# Side-chain substitutions in a minibinder against a PepSY domain-containing protein

A tryptophan on a helix of the target, a PepSY domain-containing protein, marked the binding site, with charged side chains close by and a set of strands alongside. The starting binder had 76 residues in three helices.

Target sequence: MKKKMFVLSLGAGALMLAAHAASAQSRNCAEHSQVVERLADRWGESRQSMGLAANNSVIEVFASLETGTWTITVTEPGGPTCLVASGQAYQVLAEALPNTDAPA

Starting binder: SSVIERFNSAVESAYESDISLEEQKKQFEKLRDELKAEVEYLAKNGDKKELKFYLIYLDKAEFAIEILEDQIKQQN

Backbone model:
């Protein structure tokens, strides 16, 4: 029986995730506040949405309605915020924020 | 072509486990230099919206270089 191969197969996904997380140290990553400040102050990109990814990382989408430029970041729990992608032609759905920002 | 594609290609190389911080920084430095040339051209020959778009991407590339330099110093 190939018990070692079976264990390696089950662990391969975890090892790839761990290797990807270790690669996050060598990626375009900085403290969340530093990244958010640069996005807002230099690029005019404000946070539009956020979500939790499968590995408990927080995905955040920032965009400028003036330029149409946008940035996606990922932040691992307790870790830095890393740039994942950037683009143009960002479109906002014509929908108000449903929560505490509704003044009426 | 697309500065966005080149920026994202440089970002994606960061997720490959075999690329060094120095190699990733070099990719952003190449992009920065290309963006500087495009900004110079657009300042003479382009419209203001396009110039502003390229200036934002130039700053994004410069920010990427800046944080990679910090990460390299922390490794050493």
């Amino acid at each position: 029986m190939k018990k070692k191969m079976f264990v390696l197969s089950l662990g391969a996904g975890a090892l790839m995730l761990a290797a990807h997380a270790a690669s996050a140290q060598s990626r375009n990553c900085a403290e969340h506040s530093q990244v958010v400040e640069r996005l807002a102050d230099r690029w005019g990109e404000s946070r539009q949405s956020m979500g939790l990814a499968a590995n408990n990382s927080v995905i955040e989408v920032f965009a400028s309605l003036e330029t149409g430029t946008w940035t996606i970041t990922v932040t691992e729990p307790g870790g830095p915020t890393c740039l994942v992608a950037s683009g143009q032609a960002y479109q906002v759905l014509a929908e108000a924020l449903p929560n505490t920002d509704a003044p009426a | 072509s697309s500065v966005i594609e080149r920026f994202n290609s440089a970002v994606e190389s960061a997720y490959e486990s075999d690329i060094s911080l120095e190699e990733q920084k070099k990719q952003f430095e190449k992009l920065r230099d290309e963006l500087k040339a495009e900004v110079e051209y657009l300042a003479k020959n382009g419209d203001k919206k396009e110039l502003k778009f390229y200036l934002i991407y130039l700053d994004k590339a410069e920010f990427a270089i800046e944080i990679l330099e910090d990460q390299i110093k922390q490794q050493n």

All structures and binding effects described here were computed, not measured. Each round was compared with the reference, the best design up to that point. Initially, binder helix 1 lay along the target strand around Val84, and helix 3 crossed target Trp43.

## 1. Leu21Asp

With Leu21Asp, in binder helix 2, predicted affinity was higher. Leucine had rested against target Ser26, whereas aspartate accepted a hydrogen bond from it, so a polar partner probably suited this spot. Binder Phe63 also reached target Val35, although binder Gln71 lost its bond to the target backbone. The variant became the reference.

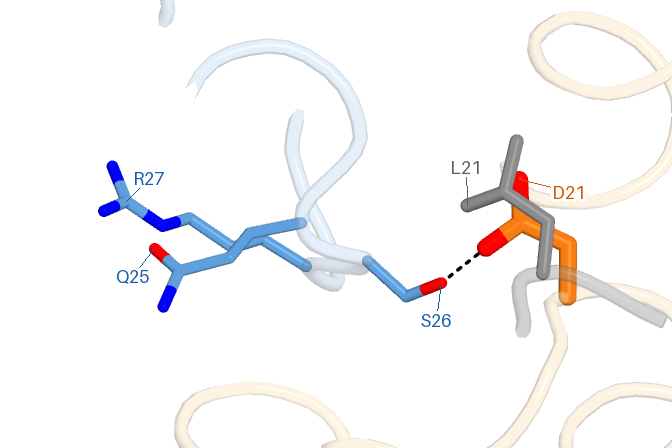
Leu21Asp beside target Gln25, Ser26 and Arg27, with the old side chain gray, the new one orange and target residues blue. Dashes in these pictures mark polar contacts in a single prediction; a bond that most other predictions lack is treated as absent in the text.

## 2. Asp59Trp and Phe63Ile

Asp59Trp and Phe63Ile, both in helix 3, gave much lower predicted affinity. Asp59 had formed salt bridges with target Arg38 and Arg42 and a hydrogen bond with Trp43. Phe63 had covered target Gln34, Val35, Arg38 and Trp43. The variant could not be placed reliably, perhaps because it lacked both the charge and the ring. It was discarded.

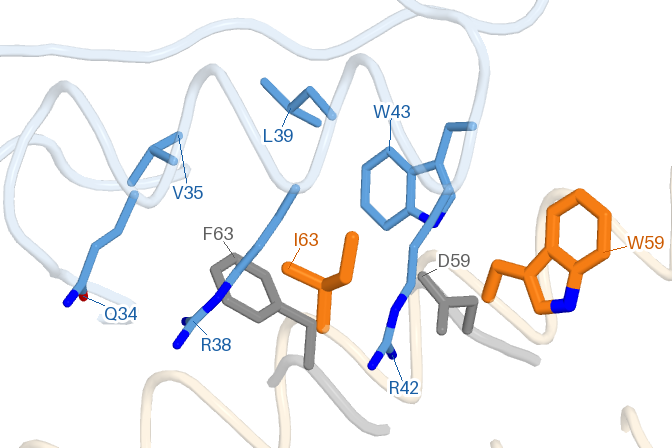
Asp59Trp and Phe63Ile with target Val35, Arg38, Arg42 and Trp43.

## 3. Ala14Gly and Tyr57Phe

The design carrying Ala14Gly in helix 1 and Tyr57Phe in helix 3 was predicted to bind more tightly. Position 14 only grazed the target before and after. Tyr57 had touched target Thr69 and hydrogen-bonded to the Gly87 backbone; phenylalanine, lacking the hydroxyl, lay against Ser86 and Gly87. The backbone of binder Glu16 gained a bond to target Arg27, while binder Lys52 lost its salt bridge to target Glu66. Both substitutions were kept, their separate effects unknown.

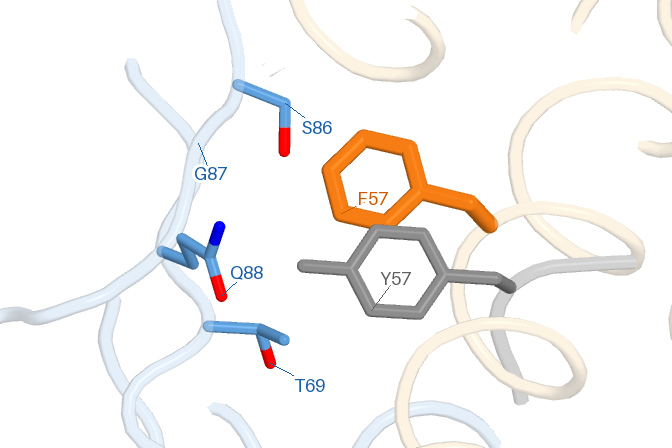
Tyr57Phe with target Thr69, Ser86, Gly87 and Gln88.

## 4. Phe63Pro and Glu66Asp

Combining Phe63Pro and Glu66Asp in helix 3 lowered predicted affinity sharply. Phe63's packing and Glu66's salt bridge had both involved target Arg38, and no dependable model of the new complex emerged. Proline tends to break helices and aspartate has less reach than glutamate, so either could have contributed. The reference stood.

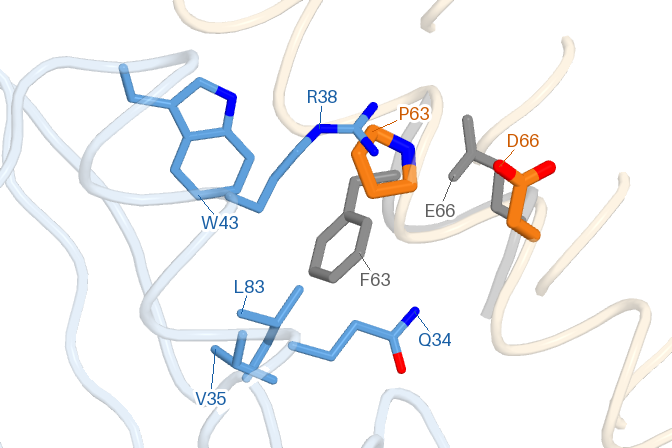
Phe63Pro and Glu66Asp laid onto the earlier design's pose, with target Val35, Arg38 and Trp43.

## 5. Ser20Gly and Gln71Asn

Ser20Gly, in a loop, and Gln71Asn, in helix 3, left predicted affinity about the same. Ser20 had only brushed target Arg27, and glycine made no lasting contact. Gln71 had bonded to the backbone of target Asn28 and Cys29; the shorter asparagine reached that of Arg27 instead. Binder Leu68 gained contact with Arg27 as binder Glu16 and Ile19 lost theirs, so the changes may have cancelled. Neither substitution was kept.

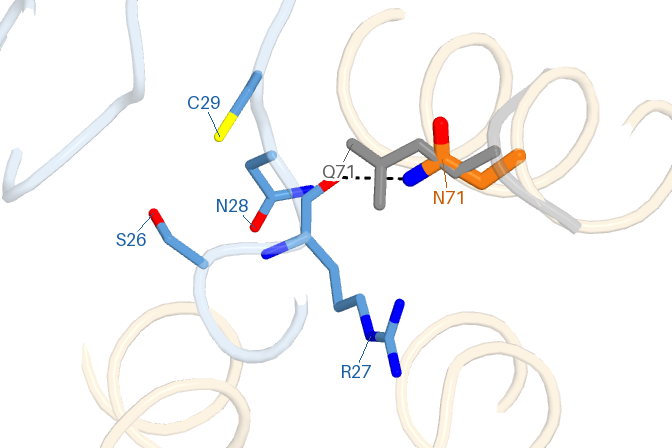
Gln71Asn with target Arg27, Asn28 and Cys29.

## 6. Phe28Tyr

Predicted affinity was lower with Phe28Tyr in helix 2. Both rings merely skimmed target Asn28, so the hydroxyl added no direct bond. Elsewhere, hydrogen bonds from binder Tyr15, Glu16 and Gln24 to target Leu83, Arg27 and Asn28, respectively, disappeared, suggesting an indirect cost. The variant was set aside.

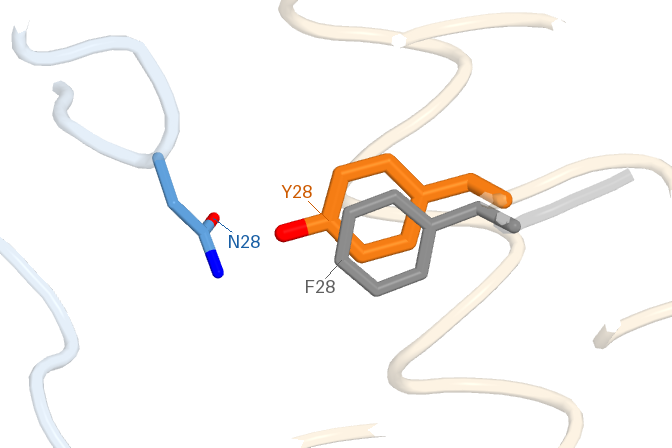
Phe28Tyr beside target Asn28.

## 7. Lys60Met and Gln71Glu

With Lys60Met and Gln71Glu in helix 3, the binder was predicted to bind far more weakly. Lys60 had lain against target Trp43, formed a salt bridge with Glu45 and hydrogen-bonded to Thr71 and Ser86. Methionine offered only packing, on Trp43 and Ser86. Glu71, lacking glutamine's donor group, lost the bonds to the target backbone. Either loss could have mattered, and both substitutions were dropped.

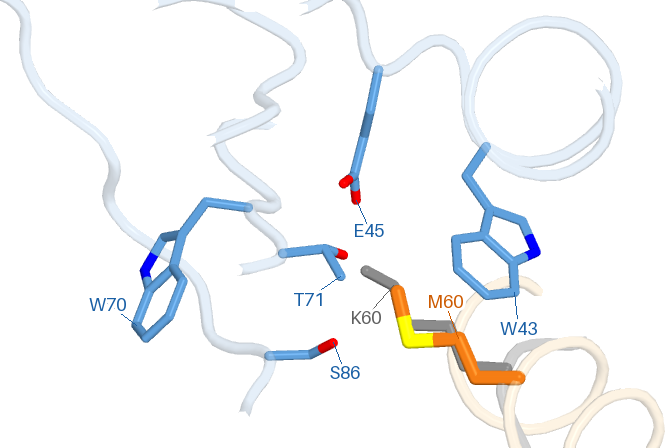
Lys60Met with target Trp43, Glu45, Thr71 and Ser86.

## 8. Val11Ile and Gln24Ile

Val11Ile in helix 1 and Gln24Ile in helix 2 together raised predicted affinity. Ile11 retained valine's contacts with target Leu83 and Val84 and also reached Asn28. Ile24 gave up glutamine's hydrogen bond to target Asn28 and found no stable partner. Fuller nonpolar packing at position 11 was a plausible but untested explanation. This became the reference.

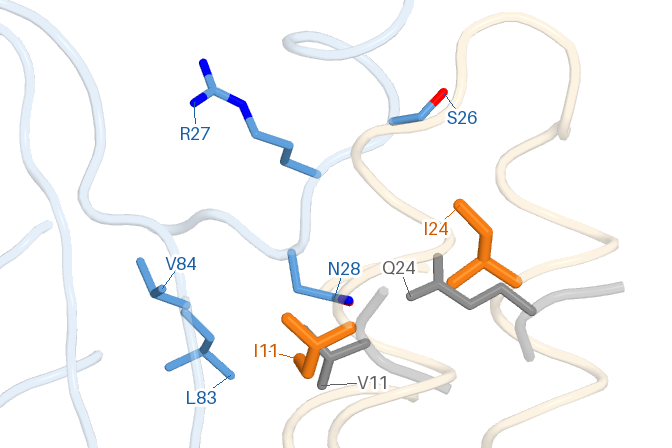
Val11Ile and Gln24Ile with target Asn28, Leu83 and Val84.

## 9. Phe28Tyr and Ala64Leu

Paired with Ala64Leu in helix 3, Phe28Tyr gave higher predicted affinity. Tyr28 now hydrogen-bonded to target Asn28, and Leu64 packed against that residue where alanine had made no consistent contact. Binder Phe63 also gained target Leu83, though binder Ile11 and Ile67 lost some packing. The contrast with round 6 suggested that tyrosine's value depended on its surroundings, whether Leu64 or the isoleucines from round 8. Both substitutions were carried forward.

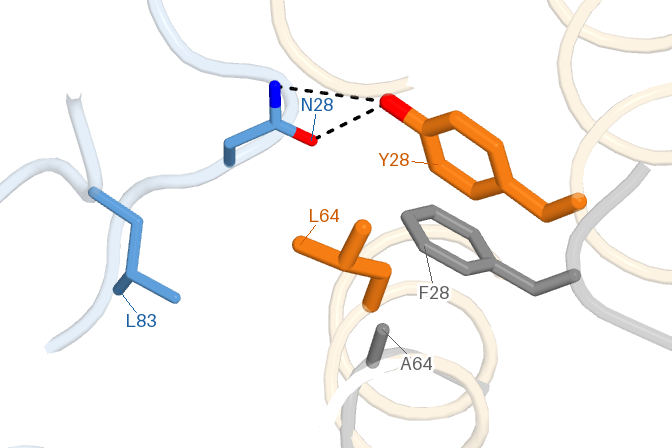
Phe28Tyr and Ala64Leu with target Asn28 and Leu83.

## 10. Lys60Gln

The Lys60Gln variant was predicted to bind more weakly. Glutamine preserved the contact with target Trp43 and the hydrogen bond to Ser86, but lost the Glu45 salt bridge and the Thr71 bond. Because it was made alone, the substitution pointed to a role for lysine's charged tip. Lysine was retained.

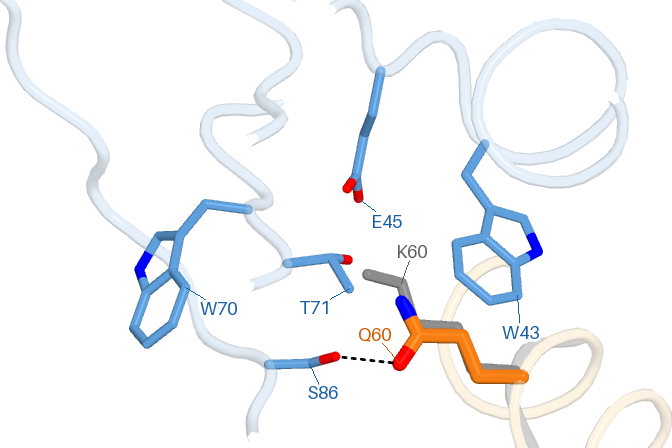
Lys60Gln with target Trp43, Glu45, Thr71 and Ser86.

## 11. Ile11Lys and Asp59Glu

Predicted affinity fell steeply with Ile11Lys and Asp59Glu. The position of the bound variant was too uncertain to assign contacts. Lysine put a charge where isoleucine had met nonpolar target Leu83 and Val84, and glutamate lengthened the acid that had engaged target Arg38, Arg42 and Trp43. Either might have disturbed the fit, and neither was kept.

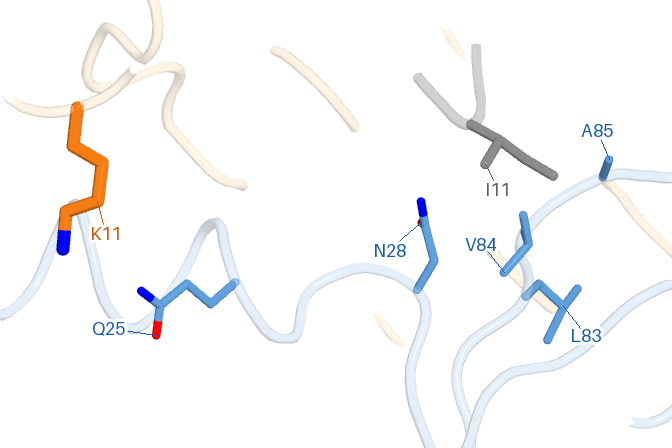
Ile11Lys laid onto the earlier design's pose, with target Asn28, Leu83 and Val84.

## 12. Tyr15Phe and Ser20Ala

After Tyr15Phe in helix 1 and Ser20Ala in the loop, predicted affinity was essentially unchanged. Phe15 lost the hydrogen bond to the target Leu83 backbone but stayed on Asn28 and added packing on Cys82 and Val84, which may have compensated. Position 20 remained marginal to the interface. The reference was not replaced.

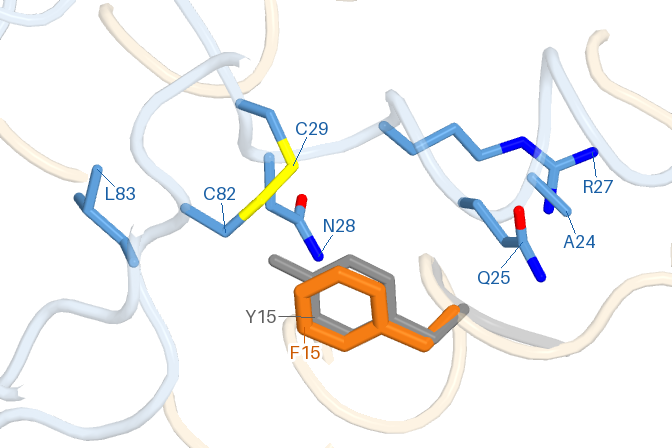
Tyr15Phe with target Asn28, Cys82 and Leu83.

## 13. Ile4Leu and Ile11Gln

Ile4Leu and Ile11Gln, both in helix 1, produced a design predicted to bind much more weakly. Leu4 touched target Gly87 and Gln88 as isoleucine had. Gln11 stayed on target Leu83 and Val84, reached Ala85 and hydrogen-bonded to Ser86, but binder Tyr15 lost its bond to the Leu83 backbone. A polar group on this nonpolar patch may have cost more than its new bonds returned, although Leu4 could not be excluded as a cause. The pair was discarded.

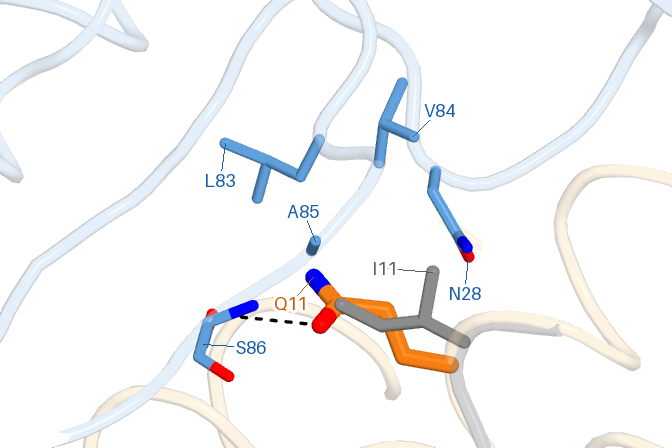
Ile11Gln with target Leu83, Val84 and Ser86, the old binder laid onto the new pose.

## 14. Phe53Glu and Asp59Trp

For Phe53Glu with Asp59Trp, in helix 3, predicted affinity was lower. Glu53 exchanged ring packing on target Thr69 and Gln88 for a hydrogen bond to Gln88. Trp59 touched target Trp43 but lost the hydrogen bond to it and the salt bridges to Arg38 and Arg42. The milder decline than in round 2 hinted that losing Phe63 had mattered there, though the designs differed elsewhere too. The reference stood.

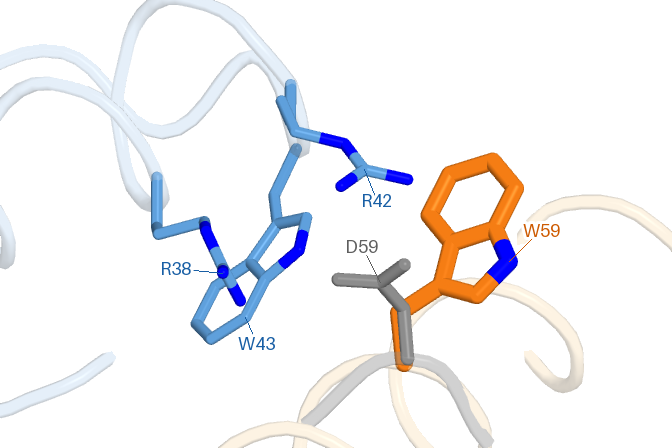
Asp59Trp with target Arg38, Arg42 and Trp43.

## 15. Glu16Gln and Asp59Glu

The loop substitution Glu16Gln, combined with Asp59Glu, gave far lower predicted affinity. Gln16 lost the backbone bond to target Arg27. Glu59 kept a salt bridge to target Arg42 but no longer engaged Arg38 or Trp43, and binder Ile4 left the strand's end. With round 11, this suggested that side-chain length mattered at position 59 as well as charge, though Asp59Glu was never tested alone. Neither substitution was adopted.

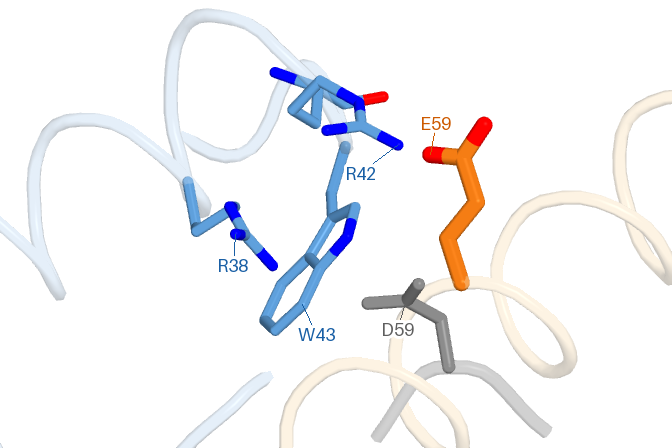
Asp59Glu with target Arg38, Arg42 and Trp43.

## 16. Glu16Ala and Lys60Ile

Glu16Ala with Lys60Ile was predicted to bind far more weakly. Ala16 preserved the backbone bond to target Arg27. Ile60 touched only target Trp43, losing Glu45, Thr71 and Ser86, and binder Phe63 lost target Leu83. Given rounds 7 and 10, removing lysine was the likelier cause. The variant was dropped.

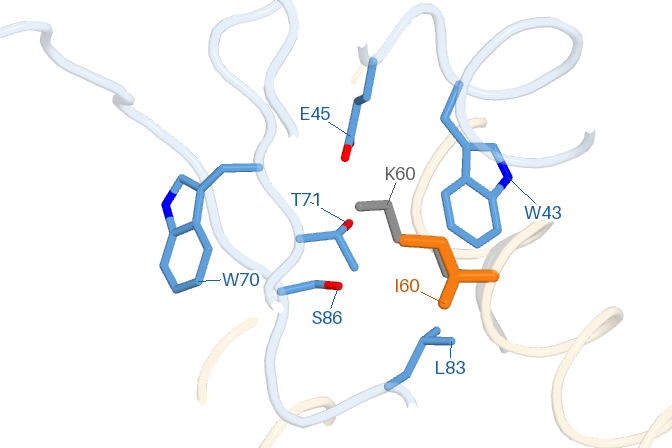
Lys60Ile with target Trp43, Glu45, Thr71 and Ser86.

## The best design and what the target favored

The round 9 design was best overall, with a confidently modelled interface and much higher predicted affinity than the start. It carried Val11Ile, Ala14Gly, Leu21Asp, Gln24Ile, Phe28Tyr, Tyr57Phe and Ala64Leu.

Final binder: SSVIERFNSAIESGYESDISDEEIKKQYEKLRDELKAEVEYLAKNGDKKELKFYLIFLDKAEFLIEILEDQIKQQN

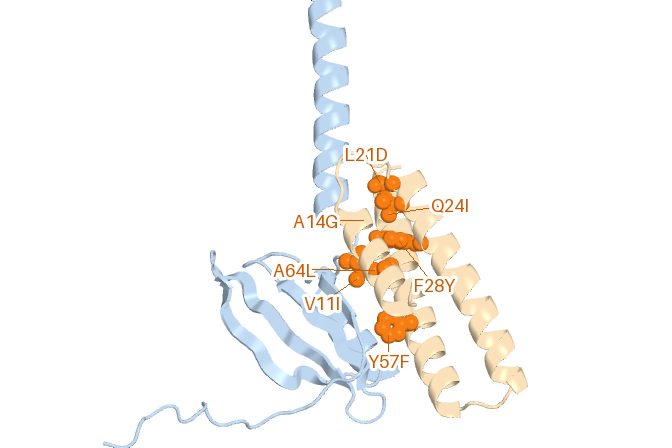
The final complex, with the target pale blue, the binder pale orange and side chains that differ from the start as orange spheres.

Around target Trp43, the predictions favored keeping the original helix 3 residues: a short acid at binder position 59 for target Arg38 and Arg42, lysine at 60 for Glu45, Thr71 and Ser86, and an aromatic ring at 63. Along the target strands, they favored nonpolar side chains, with isoleucine at binder position 11 and phenylalanine at 53 and 57, although these were only varied in pairs.

Near target Ser23 to Asn28, they favored aspartate at binder position 21, which finally formed a salt bridge with Arg27, and tyrosine at 28 in the company of leucine at 64. Binder position 20 appeared tolerant, and 15 accepted phenylalanine. The predictions argued against an uncharged residue at 60, a longer or bulkier one at 59, a polar one at 11, and loss of the ring at 63, especially to proline.